Editing a nanobody against a Sporosarcina helix-hairpin-helix protein

Our target is a helix-hairpin-helix domain-containing protein from Sporosarcina: MEPEKPSPVVVDVKGAVNFPGVYALTDENRLIDAIEAAGGYLPNADSRLLNHAMKLKDELVIYVPEVGEVLDGFPAETIGLEGESSSREDGTVNINTASEQELMTIPGIGPSKAAAIVQYREEHGPFPSEKDLTKVSGIGQKTFENLESFISVK

We start from this nanobody, numbered sequentially rather than by an antibody scheme: QVQLVESGGGLVQAGGSLRLSCGASGTIANILVMGWYRQASGKQRELVASILSDGQTNYADSVKGRFTISRDNAKNTVYLQMNSLKPEDTAVYYCKALDTAGGRRDRYWGQGTQVTVSS

Every structure and every effect on binding here is computed by a model, not measured.

We begin with L32N in the binder's CDR1 and R107Y in CDR3. The variant ranks worse than the starting design, which remains the template, meaning the best design so far. In the template, L32 rests against target L25 and D33, and R107 forms a salt bridge with target E36. The model cannot place the variant reliably, but giving up a hydrophobic side chain and a complementary charge could each be costly.

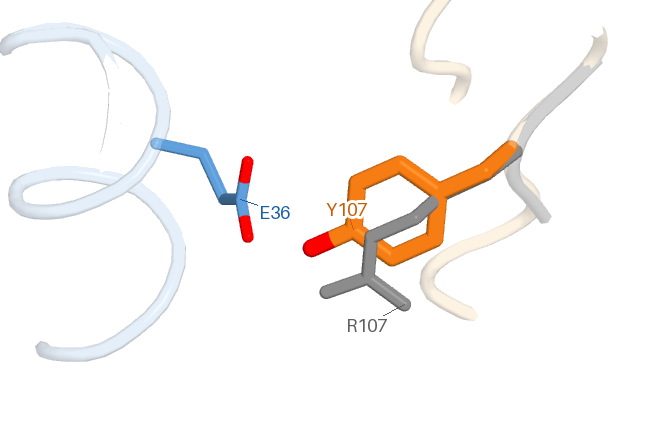
R107Y overlaid on the template near target E36, with the old side chain gray, the new one orange and the target blue. Dashes in these pictures mark polar contacts in a single prediction; the discussion ignores those that don't recur across predictions.

Next come V33R, Y59F and T100S, one edit in each CDR. Predicted affinity falls, and we keep the template. The original residues only graze the target: V33 at E36, Y59 at F19, and T100 at N29 and D33. Such light contacts do not explain the drop, and the variant's position is uncertain.

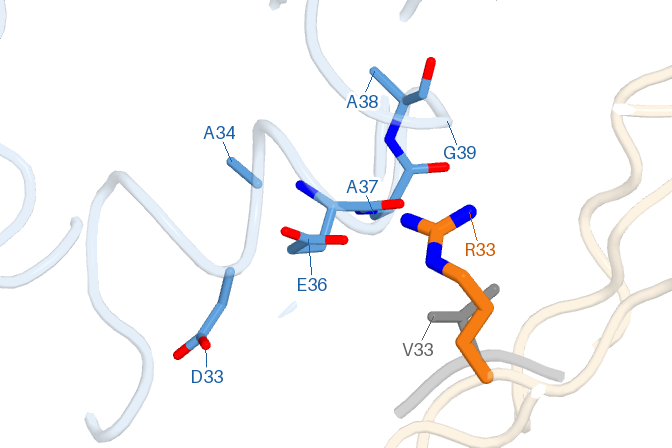
V33R superimposed on the template, beside target D33, E36 and A37.

Now take N58E in CDR2 with R105K in CDR3. By the model, this variant is less likely to bind. Binder N58 lies against target F19 and hydrogen bonds to Y23, while binder R105 lies along target R30 and I32 and pairs with D33. We have no dependable new structure, but a glutamate side chain cannot donate hydrogen bonds as asparagine does, and lysine lacks arginine's broad, flat tip. Either difference might matter.

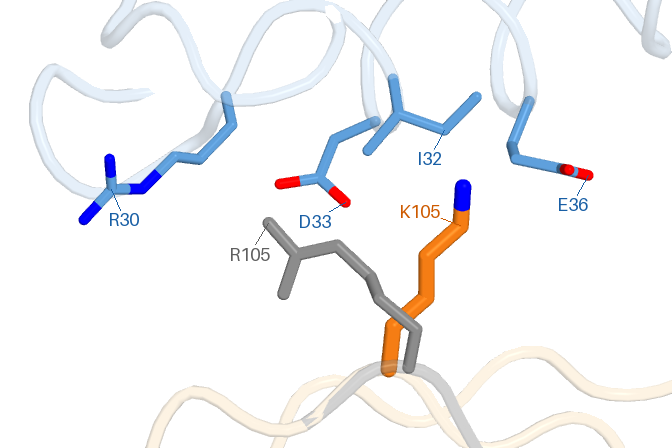
R105K in the template's pose, with target R30, I32, D33 and E36.

Two CDR2 edits, D54E and N58Y, are together predicted to be deleterious. Binder D54 only brushes target A24, and glutamate keeps its charge. Tyrosine at 58 puts a large ring where a small amide meets target F19 and Y23. That seems the likelier cause, although the model does not settle on a binding mode.

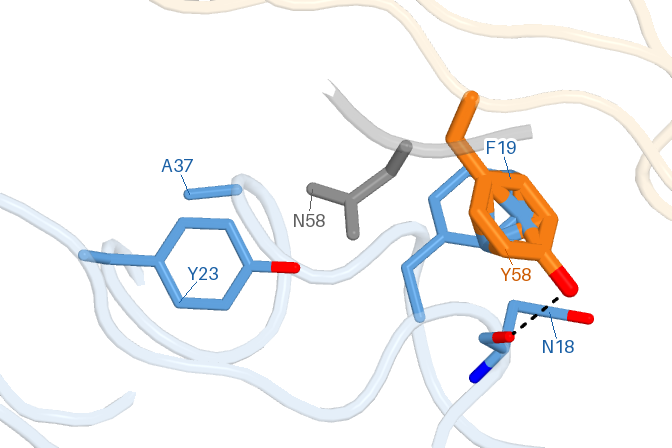
N58Y among target N18, F19, Y23 and A37.

The next variant combines S50H and D54N in CDR2 with R107K in CDR3. It ranks far better and becomes the template. Where S50 hardly reaches target F19, histidine sits against F19 and A37 and hydrogen bonds to the A37 backbone. Binder N54 still skims target A24, K107 keeps the salt bridge to target E36, and L32 loses contact with target L25. Histidine filling a gap is an attractive explanation, but removing a negative charge near an acidic target could also help, and we cannot separate the edits.

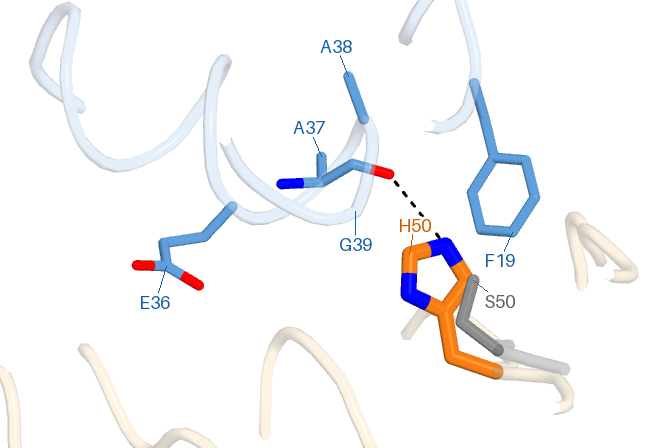
S50H with target F19 and the stretch from E36 to G39.

On that template we try Y59I in CDR2 and L98M in CDR3. Predicted affinity rises, so both carry forward. Locally, little changes: position 59 still grazes target F19, and methionine leans on target E36 as leucine does. Elsewhere, binder K96 regains the salt bridge to E36 that it has in the starting design, while H50, L52 and R105 lose their contacts with target F19, Y23 and I32, respectively. These shifts offer no clear reason for the gain.

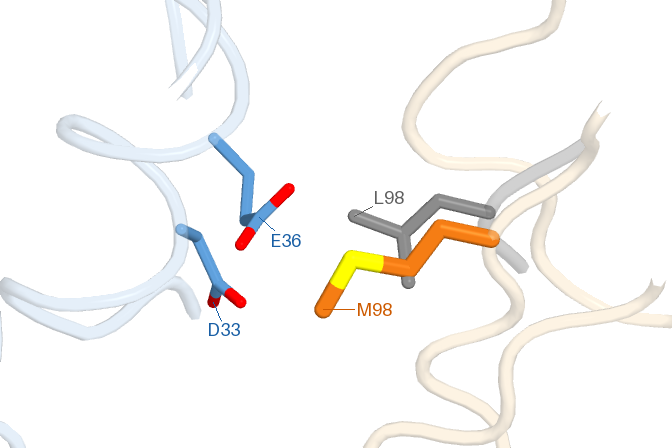
L98M beside target D33 and E36.

Then we make N54L in CDR2 and M98F in CDR3. The pair is predicted to be beneficial and gives us a new template. Binder N54, which by now hydrogen bonds to the backbone of target A24, gives way to a leucine that only brushes it. Phenylalanine covers target D33 as well as E36, and binder L32 returns to target L25. A flat ring plausibly suits this spot because D33 and E36 sit about a helical turn apart, and their carbon atoms offer a surface it can span.

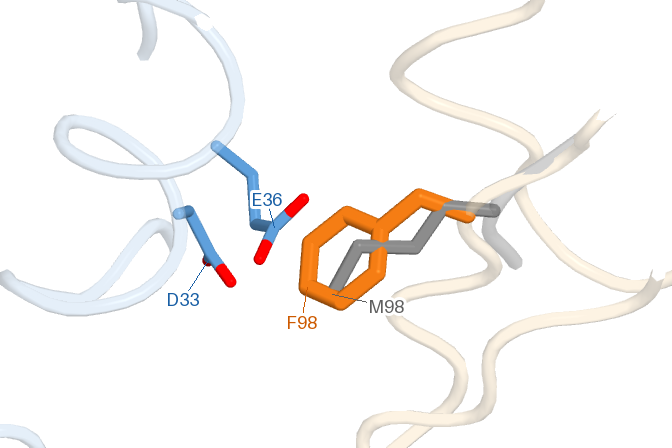
M98F next to the target helix at D33 and E36.

Consider L52F, Q56T and N58P, all in CDR2. This variant ranks far worse. In the template, L52 touches target A37, and Q56 lies against target Y23 and hydrogen bonds to the V22 backbone. Binder N58 now bonds to both target Y23 and the A37 backbone. Proline cannot make those bonds, threonine is shorter than glutamine, and phenylalanine may crowd A37. With no trustworthy placement, these remain possibilities.

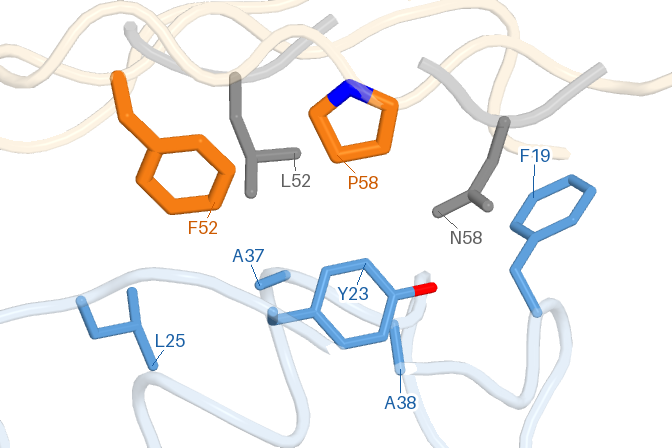
N58P and L52F with target F19, Y23, L25, A37 and A38.

What about restoring two earlier CDR2 residues, with L54N and I59Y? The result is predicted to be neutral, and the template stays. N54 recovers its hydrogen bond to the target's A24 backbone, and Y59 remains at the fringe of target F19. Notice that this variant differs from the template that introduced H50 only by L98F, yet it matches our present one. That points to position 98 as the source of the intervening gain.

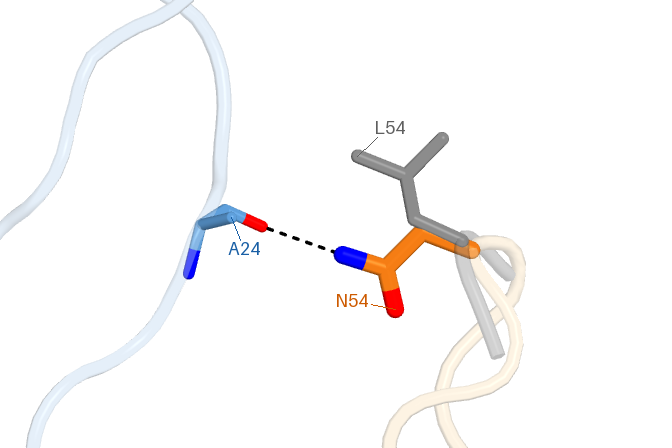
L54N beside target A24.

We turn to V33P in CDR1 and K96S in CDR3. Predicted affinity falls sharply. Binder V33 has only glancing contact with target E36 and A37, whereas K96 forms a salt bridge with E36 that serine cannot supply. Proline may also distort the binder's backbone. The variant's pose is unresolved, so we cannot divide the blame.

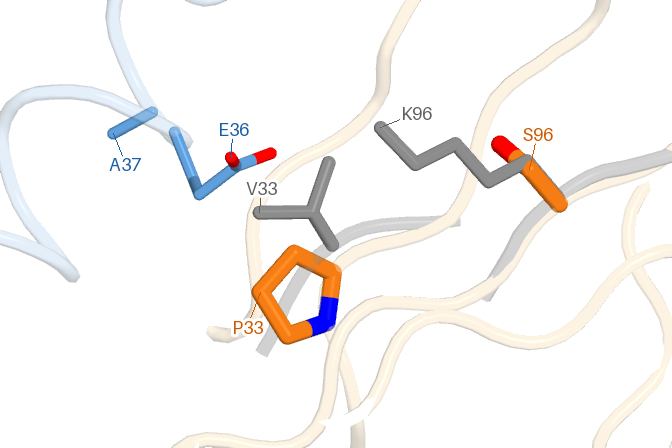
V33P and K96S overlaid on the template, near target E36 and A37.

Next we combine V33I in CDR1 with N58H and I59T in CDR2. The model finds this variant far less likely to bind. Some contacts actually grow: I33 presses against target E36 and A37, and binder L54 against target A24. H58 touches target F19 and Y23 and keeps the hydrogen bond to Y23, but loses the one to the A37 backbone, while T59 has no lasting contact. The lost bond may contribute, though the contacts hardly explain so large a fall.

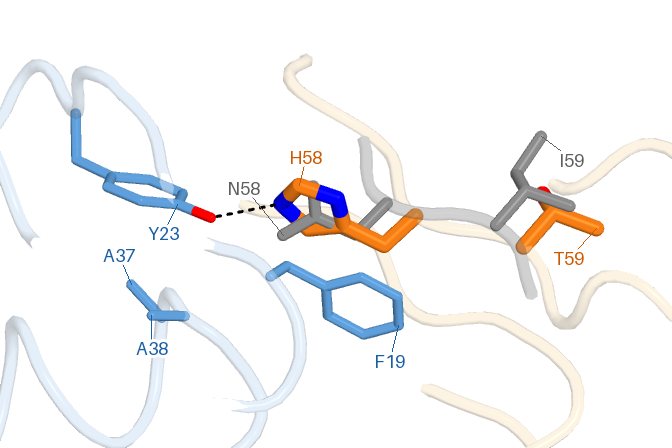
N58H and I59T with target F19, Y23, A37 and A38.

Now come L52R and Q56Y in CDR2, with R105S in CDR3. They are predicted to be strongly deleterious, and no reliable complex emerges. In the template, R105 lies across target I32 and D33 and forms a salt bridge with D33, despite the nearby positive charge of target R30. Serine would relieve that repulsion but surrender the bridge. The other edits put a charge beside target A37 and remove the amide that bonds to target V22, so several causes are plausible.

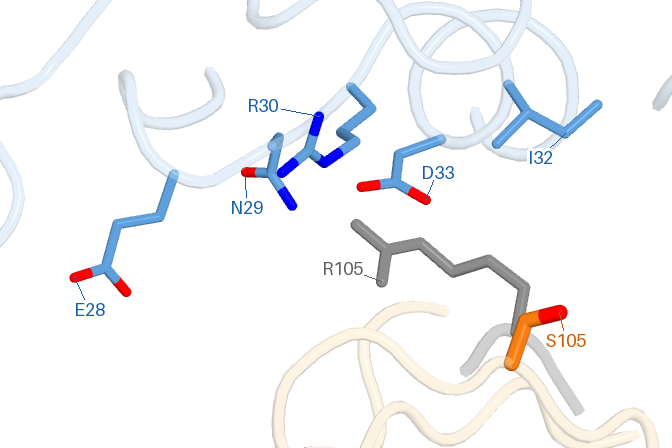
R105S superimposed on the template, with target E28, N29, R30, I32 and D33.

With I59Y in CDR2 and F98Y in CDR3, the design ranks about the same, so the template is unchanged. Y59 just grazes target F19. Y98 keeps the ring against target D33 and E36 and adds a hydrogen bond to D33. The ring seems to be what counts, perhaps because the new bond merely replaces bonds to water.

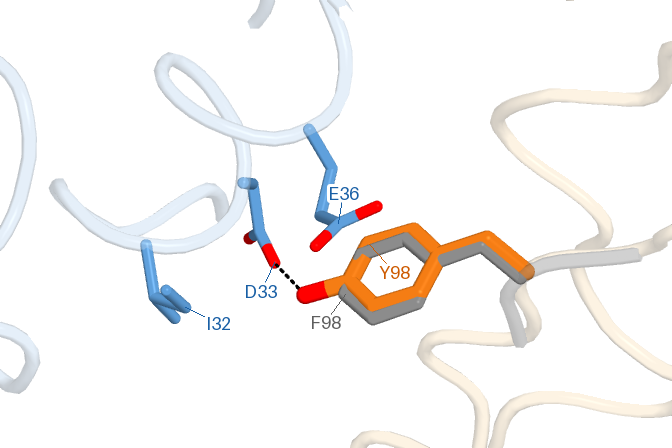
F98Y beside target I32, D33 and E36.

Let us pair L52M in CDR2 with F98R in CDR3. Here predicted affinity falls steeply. Methionine preserves the contact with target A37. Arginine forms a salt bridge with target E36 but no longer covers D33, and binder L32 comes away from target L25. Since binder K96 and K107 already pair with E36, another positive charge may be a poor trade for the ring, although L52M could share the cost.

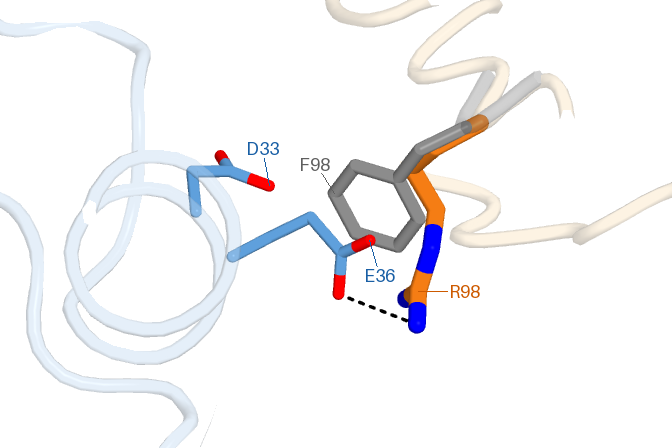
F98R with target D33 and E36.

Our next edits are L32T in CDR1 and N58L in CDR2, and the variant ranks worse. T32 trades contact with target L25 and D33 for a hydrogen bond to N29. L58 stays against target F19 but cannot hydrogen bond to Y23 or A37. Binder H50 no longer rests on target A37, while binder V33, L52 and L54 settle against target A37, Y23 and P8, respectively. Apparently these new contacts do not make up for what is lost.

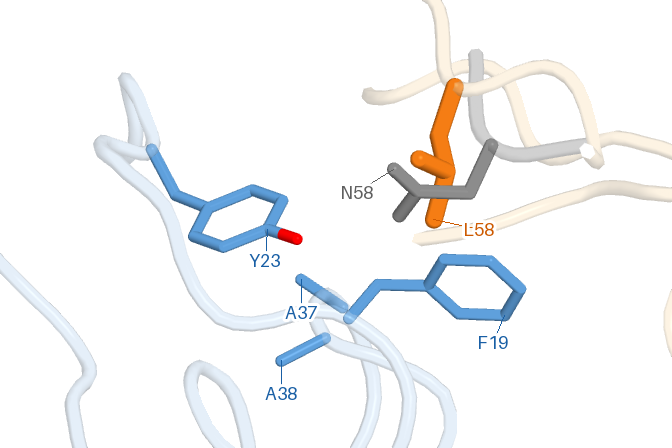
N58L among target F19, Y23, A37 and A38.

Suppose we introduce charges, with L32R in CDR1 and L52E in CDR2. By the model, binding becomes far less likely. The template's leucines meet target L25, D33 and A37, a largely nonpolar patch with an acidic edge. The variant cannot be positioned with confidence, but burying charged groups there would probably be expensive.

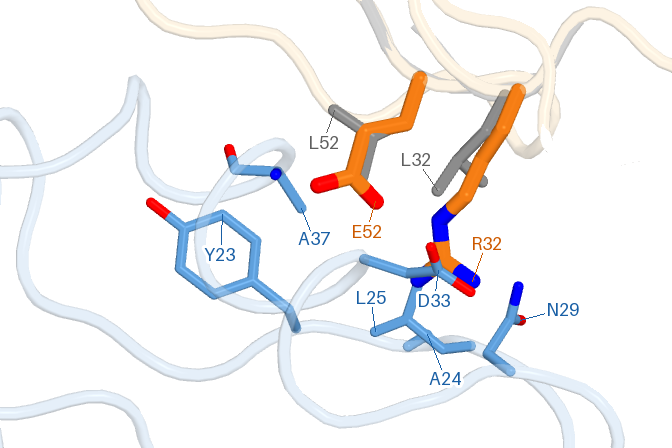
L32R and L52E in the template's pose, near target Y23, L25, D33 and A37.

We also try L32M in CDR1 with L52E and I59Q in CDR2. This variant ranks far worse, again without a dependable pose. Methionine keeps position 32 hydrophobic, and position 59 is marginal to the interface. Suspicion therefore falls on the glutamate replacing leucine against target A37, near the acidic D33 and E36, although L52E is never tested alone.

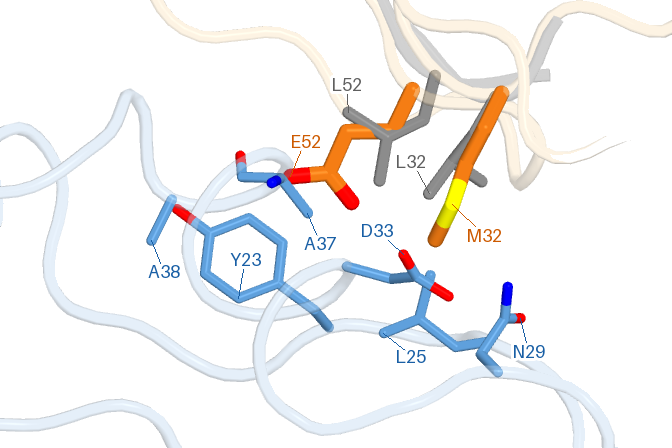
L32M and L52E overlaid on the template, near target Y23, L25, D33 and A37.

The best design overall is thus the template produced by N54L and M98F. It ranks far better than the start, has a confidently predicted interface, and carries the net edits S50H, D54L, Y59I, L98F and R107K: QVQLVESGGGLVQAGGSLRLSCGASGTIANILVMGWYRQASGKQRELVAHILSLGQTNIADSVKGRFTISRDNAKNTVYLQMNSLKPEDTAVYYCKAFDTAGGRRDKYWGQGTQVTVSS

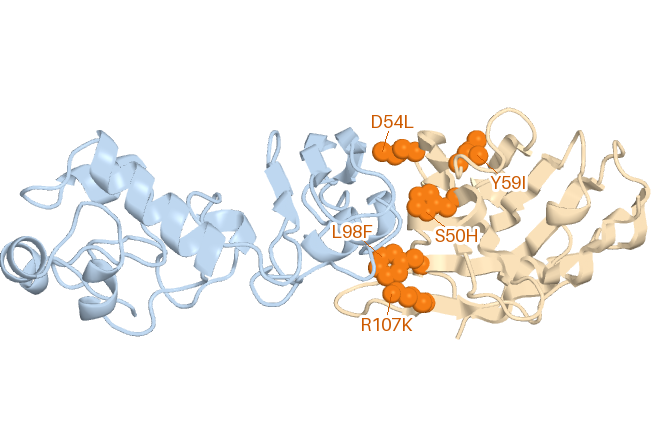
The final complex, with the target pale blue, the binder pale orange and the side chains that differ from the start as orange spheres.

So what does this target want? Along its acidic helix, the predictions favor an aromatic ring at binder position 98, phenylalanine or tyrosine, lying over target D33 and E36. Around that ring they favor positive charges, with K96 and K107 facing target E36 and R105 facing target D33. They also favor leucines at 32 and 52, against target L25 and A37, while framework L47, never edited, covers target F19 and G39.

In CDR2, the favored side chains make hydrogen bonds: H50 to the target's A37 backbone, N58 to that backbone and Y23, and Q56 to the target's V22 backbone. Binder positions 54 and 59 look more forgiving, accepting leucine or asparagine and isoleucine or tyrosine, respectively.

Bearing in mind that the edits come in groups, the predictions argue against replacing binder N58 or V33, making L32 or L52 polar or charged, removing the charge at 96 or 105, and exchanging the ring at 98 for arginine.